# Designing a minibinder for a Bacillaceae FeS cluster biogenesis protein

How does a small protein grip a surface where an exposed strand edge, greasy side chains and charges of both signs lie close together? That is the problem at this site on an FeS cluster biogenesis domain-containing protein from Bacillaceae. Covering nonpolar groups is generally favorable, but any polar group buried along with them needs a partner to replace the water it loses.

The target sequence: MEINVTSEAVAHLKEKQFSTVRVVARDTYECSTMIEFYLQEGTEQEGDQKKELDGITFLYDAKAEEEIGKSIKIDFVHAQGLKLLAPRGTLAYAQKVKRQ

The starting 91-residue minibinder: MSEEELEEAFEELEEIIKKIEEAGLPDAEDIIVELIVKLAEKYNLEVSTIEIRSKDKKKAAERLREKLKEEGLRGIVLEGGTVFIFRPKPQ

Folding the sequences together gives this model.
Amino acid sequence: MEINVTSEAVAHLKEKQFSTVRVVARDTYECSTMIEFYLQEGTEQEGDQKKELDGITFLYDAKAEEEIGKSIKIDFVHAQGLKLLAPRGTLAYAQKVKRQ
Amino acid sequence: MSEEELEEAFEELEEIIKKIEEAGLPDAEDIIVELIVKLAEKYNLEVSTIEIRSKDKKKAAERLREKLKEEGLRGIVLEGGTVFIFRPKPQ
């Protein structure tokens, strides 16, 4: 999975002192039909794929890749928060990285 | 904060969202998200985002609204299947 992070998002993540961020896709309420996408502070687990971008490590597993697809863009919008985008549209708005 | 005040604010927001979506603006969702974030900040709420992937998004949204009602939570469902769920902030 390709990961693109905007300069605004990099600045925000560094300001909040996040160095390792997991991109998560989770079934919620109804399996496979309702998906929550979010970011979580984390450490590498077995089966993770890893991308290093601008001094930040991004992790994702097979479930995240399956639900997101070929690419994800991570942006930061000051009036909203972090934004997760795929080619099909926006996956999540107003995100904050969840701490462990 | 009174439950009545929060209920009225959600009703007003939902009416505004409906009008924005009906207007067909290309940046409608960004405008809507800004309003949602402002409401959440005013009433000290957390916001989650869920994507409905079902082919019948209207029926899925109806099922979700029923589940949210059972949990005492409020949600806003957009035409594209994006859902915002509001929860009280911990603390």

The binder's first strand pairs with the target backbone at I35. Its second helix meets target Q80 and Y93, while its third helix and third strand surround target Y29. Every structure and binding outcome here comes from computational prediction, and none from measurement.

Each variant is built on the current lead, the best design so far. Target residues are always labeled as such, and all others belong to the binder.

1. D30->N/V33->Y ranks lower than the starting design. N30 gives up the salt bridge to target K83. Y33 adds a hydrogen bond to target Y93 but loses the valine's packing against target Q80. Either change could be responsible.

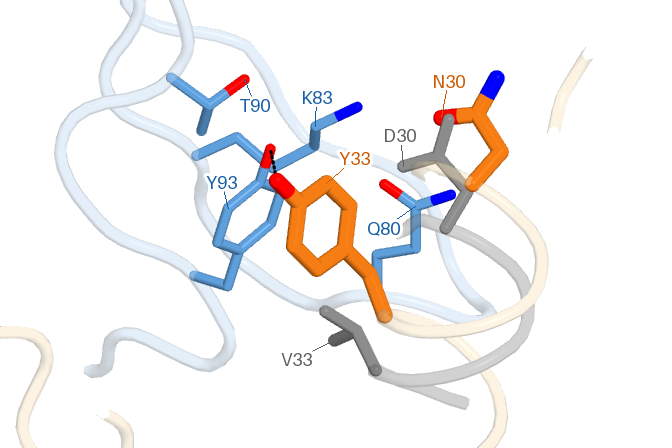
D30->N/V33->Y near target Q80, K83 and Y93, with old side chains gray, new ones orange and target residues blue. The close-ups each come from a single predicted structure, whose polar contacts are dashed; the text follows the consensus of the predictions, so the two can differ.

2. A60->S/F84->Y scores about level with the start and is set aside. Position 60 only grazes the target with either side chain, and both rings at 84 rest against target Y93. Neither added hydroxyl finds a hydrogen-bond partner on the target.

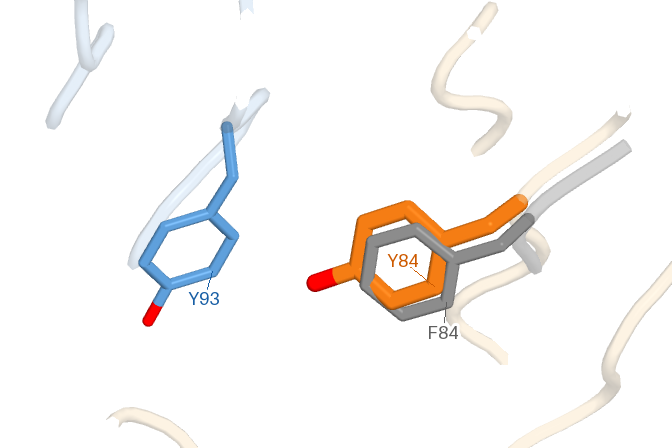
F84->Y beside target Y93.

3. R53->D/I85->F leaves the ranking essentially unchanged. D53 keeps the backbone hydrogen bond to target T33, shedding both a salt bridge to target E67 and a like-charge encounter with target R88, which may offset each other. F85 loses the isoleucine's contact with target Y29.

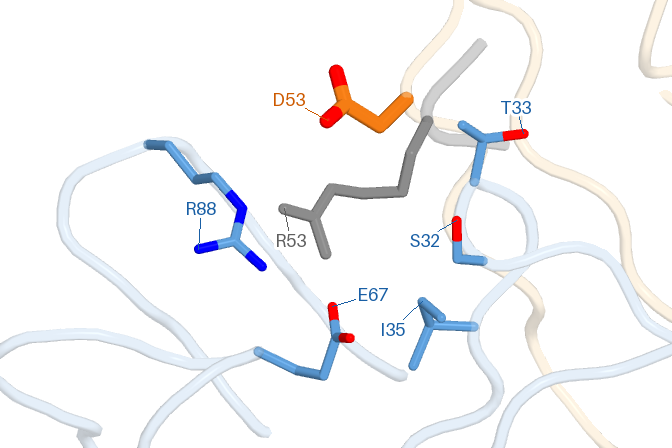
R53->D with target T33, E67 and R88.

4. I50->V/K67->R is predicted to boost binding and becomes the current lead. The smaller V50 still touches target T28 and M34, though no longer target Y29. R67 stays against that tyrosine and hydrogen-bonds to its backbone, in place of the lysine's salt bridge to target E30. The new bond may help, but this variant cannot separate the two changes.

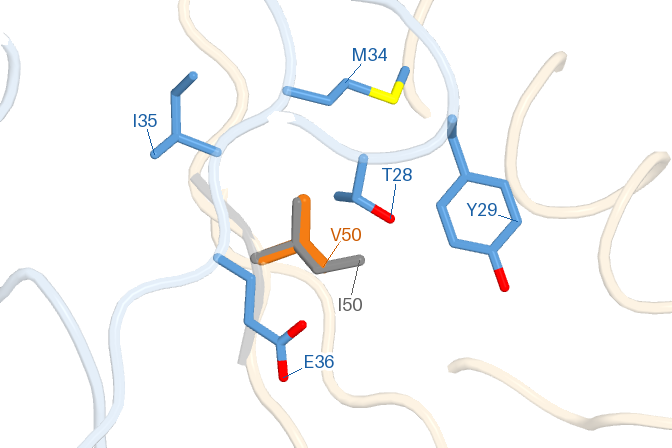
I50->V among target T28, Y29 and M34.

5. T49->L/I52->Y scores far below the current lead. L49 extends its contacts from target Y93 to target L91 and A92, while Y52 meets target M34 as the isoleucine does. The added packing does not explain the drop. Both changes replace compact, strand-favoring residues with bulkier ones, which may strain the paired strand.

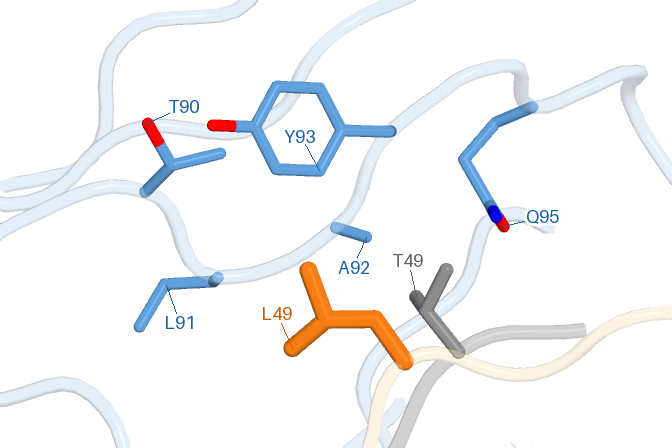
T49->L beside target L91, A92 and Y93.

6. E71->D/F84->Y is less likely to bind, by the model. The shorter D71 loses the hydrogen bond to target Y29, while Y84 remains on target Y93. Since Y84 appears without evident cost in variant 2, the shortened acid is the likelier cause.

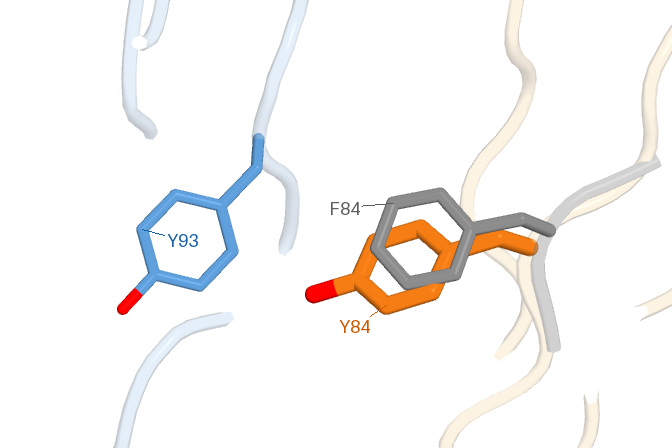
F84->Y next to target Y93.

7. E34->S makes no clear difference to the score. Serine trades the glutamate's packing against target A79 and Q80 for a hydrogen bond to that glutamine, apparently an even exchange.

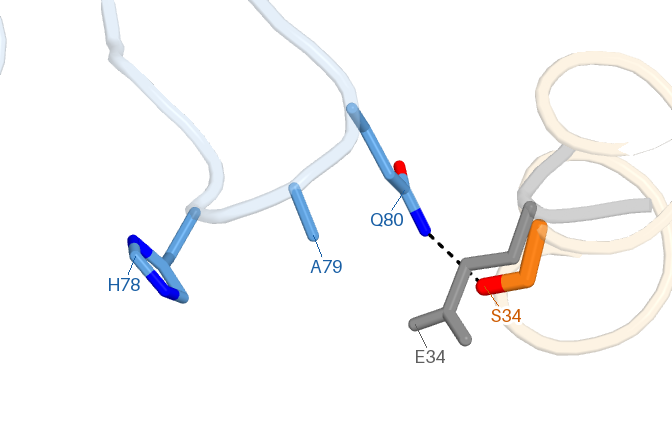
E34->S with target H78, A79 and Q80.

8. K89->R ranks alongside the current lead. Both side chains place a positive charge near target K96, so any repulsion presumably persists.

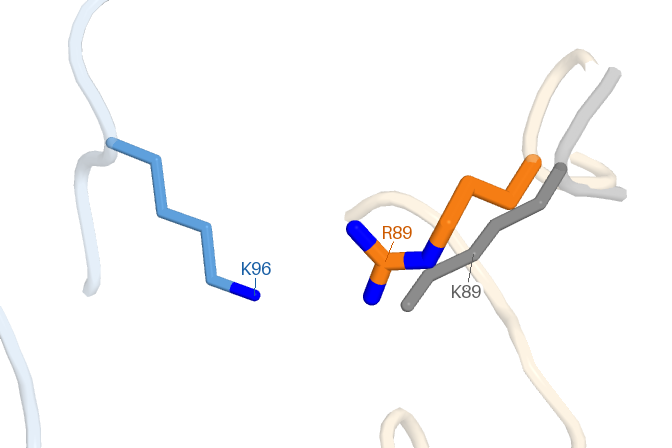
K89->R near target K96.

9. E51->M/R63->Y is about as likely to bind as the current lead, by the model. M51 keeps the backbone bond to target I35 but loses contact with target F37 and the salt bridge to target R88. Y63 leans against target E30 where arginine pairs with its charge. Neither salt bridge seems indispensable.

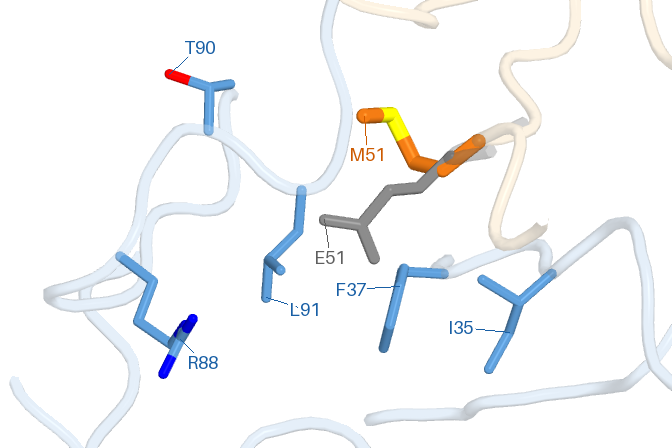
E51->M with target I35, F37 and R88.

10. R67->L is inferior by the score. Leucine still lies against target Y29, but its side chain cannot donate a hydrogen bond to that residue's backbone. E71 also loses its bond to the same tyrosine. Nonpolar contact alone appears to serve this position less well.

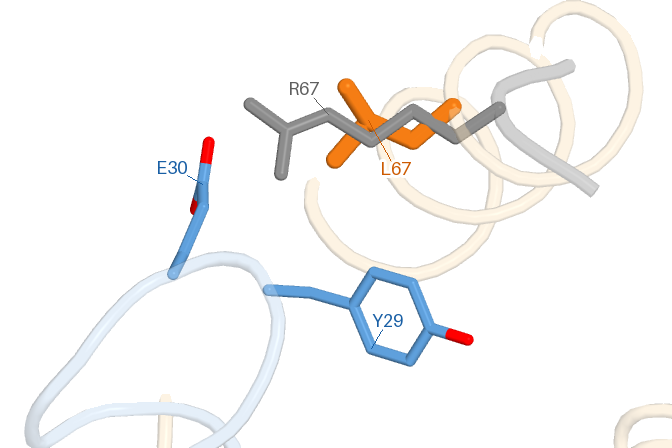
R67->L beside target Y29 and E30.

11. D30->E/E51->P is predicted to diminish binding. Proline reaches target F37 and L91, but it has no amide hydrogen, and the backbone bond to target I35 disappears along with the salt bridge to target R88. Broken strand pairing is a plausible cause, although position 30 also loses its hydrogen bond to target Q80.

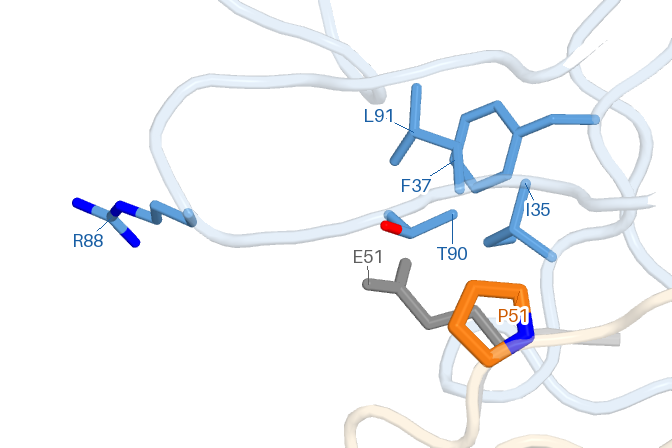
E51->P with target I35, F37 and L91.

12. E12->K/V50->I/E51->I/R67->K roughly ties with the current lead. I51 gives up the salt bridge but keeps the strand pairing and covers target F37 and L91. I50 regains target Y29, K67 lacks the arginine's bond to its backbone, and K12 has no lasting target contact. Because this undoes variant 4 at no net cost, I51 may be compensating.

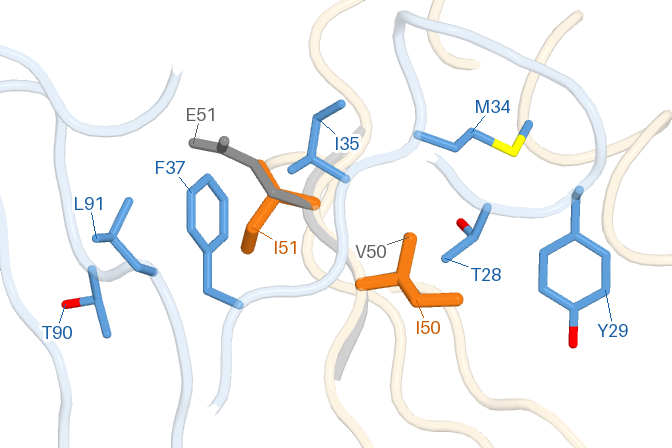
V50->I/E51->I among target Y29, M34, F37 and L91.

13. L64->V ranks lower. Leucine spans target Y29 and M34, whereas valine reaches only the methionine. The shorter reach probably matters, and valine is also less suited to a helix.

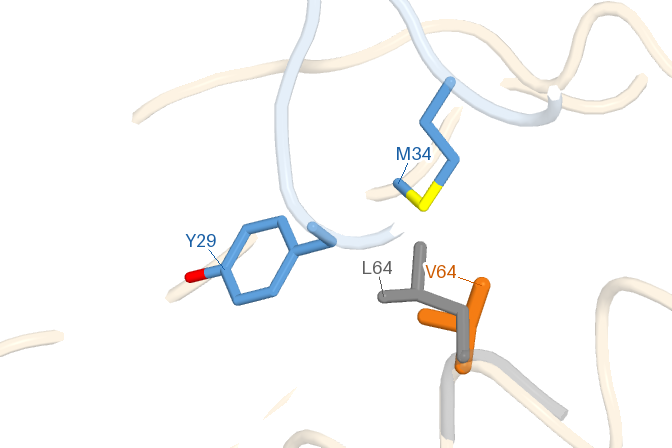
L64->V beside target Y29 and M34.

14. E51->L is superior by the score and takes over as the current lead. Leucine preserves the backbone bond to target I35 and the contact with target F37, and adds target L91 while giving up the salt bridge to target R88. Covering both nonpolar residues seems worth more than the charge pair. That fits the other variants: methionine covers neither, proline breaks the pairing, and isoleucine may offset losses elsewhere.

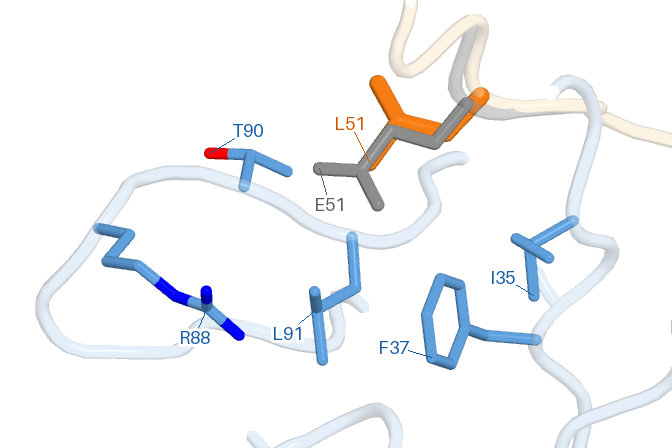
E51->L with target I35, F37, R88 and L91.

15. E34->N/T49->I/E71->M/R87->E ranks far lower. I49 keeps touching target Y93 but loses the threonine's hydrogen bond to target Q95, and E87 loses the arginine's bond to target Y29. Meanwhile, N34 shifts from target A79 to bond with target Q80, and M71 settles against target Y29. Positions 49 and 87 are reasonable suspects, though neither is isolated.

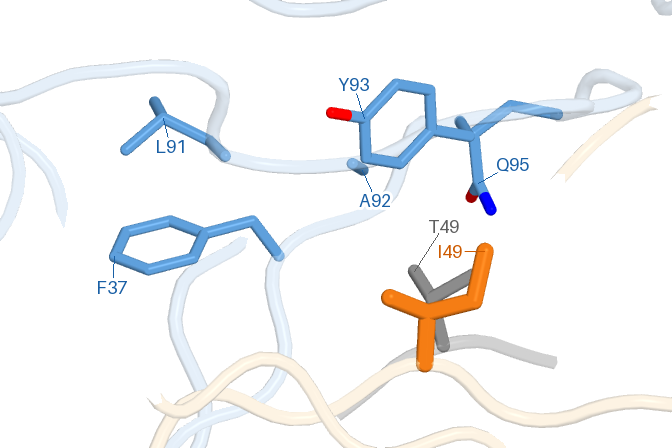
T49->I near target L91, Y93 and Q95.

16. E4->K/E12->K/I16->E/V50->I scores much like the current lead. The changes in the first helix make no lasting contact with the target. I50 adds packing against target Y29, while I85 and R87 lose their hold on it. The tie hints that R67 matters more than V50 in variant 4.

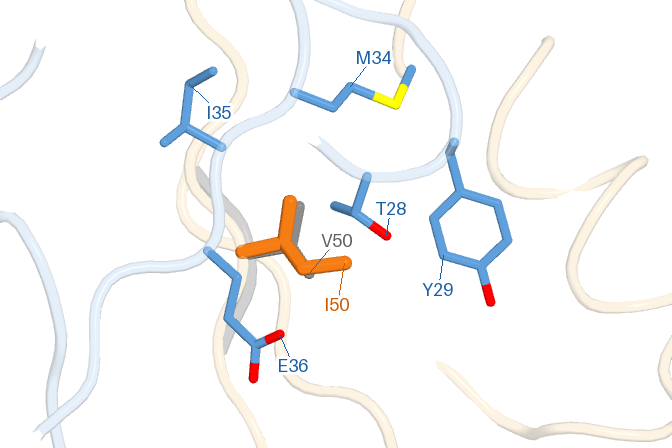
V50->I among target T28, Y29 and M34.

17. E34->T/R65->K/E66->R/E70->K scores above the current lead and replaces it. T34 exchanges packing against target A79 for a hydrogen bond to target Q80. The other changes make the third helix more positive without steadily touching the target. Serine forms a similar bond in variant 7 with no gain, so the contacts do not fully explain this result.

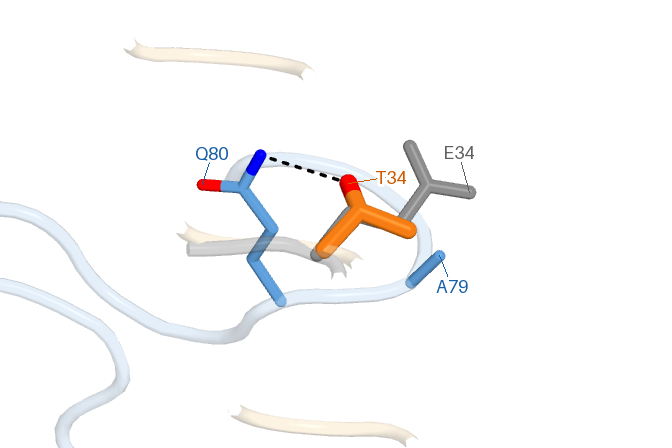
E34->T beside target A79 and Q80.

18. T49->K is far less likely to bind, by the model. Lysine loses both the packing against target Y93 and the hydrogen bond to target Q95, and only brushes target T90 and L91. This single change isolates position 49 and suggests that it also contributes to the large drops in variants 5 and 15.

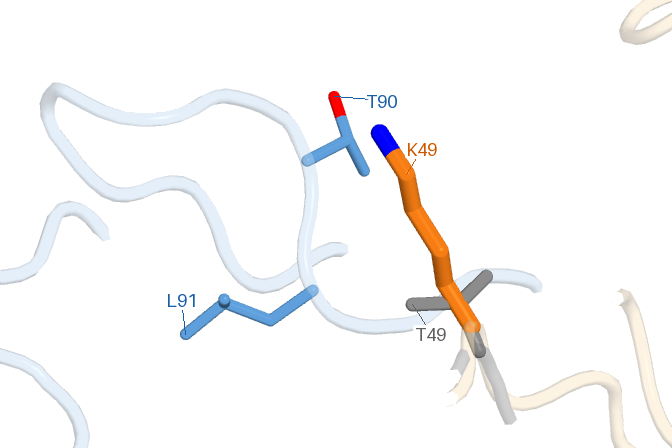
T49->K near target T90 and L91, with the old binder laid onto the new pose.

19. E22->K has no appreciable effect on the ranking. Neither side chain engages the target steadily from this spot in the first helix, and the change is not kept.

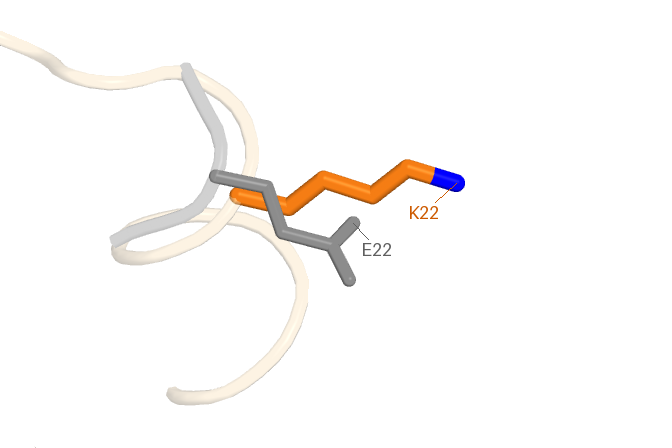
E22->K, with no target residue close enough to be drawn.

The best design overall is variant 17, which ranks far higher than the start and has a confidently predicted interface. It carries E34->T/I50->V/E51->L/R65->K/E66->R/K67->R/E70->K, accumulated from variants 4, 14 and 17.

Its sequence: MSEEELEEAFEELEEIIKKIEEAGLPDAEDIIVTLIVKLAEKYNLEVSTVLIRSKDKKKAAERLKRRLKKEGLRGIVLEGGTVFIFRPKPQ

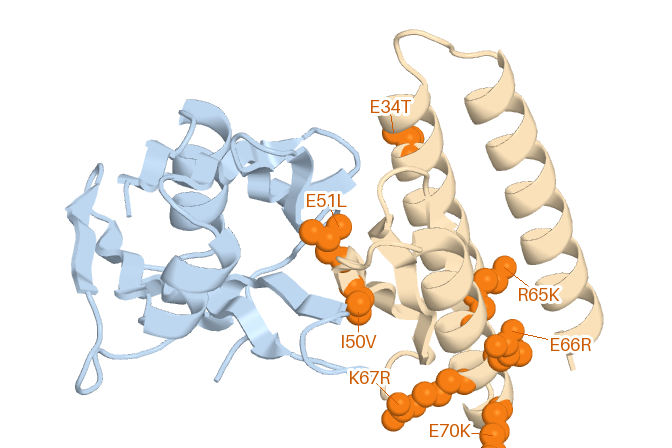
The final complex, with the target pale blue, the binder pale orange and side chains that differ from the start as orange spheres.

So what does this target want? The predictions favor a paired strand, with backbone bonds from binder positions 51 and 53 to target I35 and T33. Position 51 does best with a nonpolar side chain such as leucine that covers target F37 and L91. Position 49 favors a compact threonine, which can touch target Y93 and hydrogen-bond to target Q95. Every variant that replaces it ranks far lower.

Around target Y29, the predictions favor packing combined with hydrogen bonds: a full-length leucine at 64 and a long donor such as arginine at 67, supported by V50, L68, I85 and R87. Target Y93 is met by E29, V33, T82 and an aromatic ring at 84, while the polar D30 and T34 bond to target Q80.

The changes to avoid, by the model, are larger side chains at 49, a shorter one at 64, a purely nonpolar one at 67 and probably proline at 51 or aspartate at 71. The salt bridges from positions 51, 53 and 63 look more negotiable than the strand pairing and the fit around the two target tyrosines.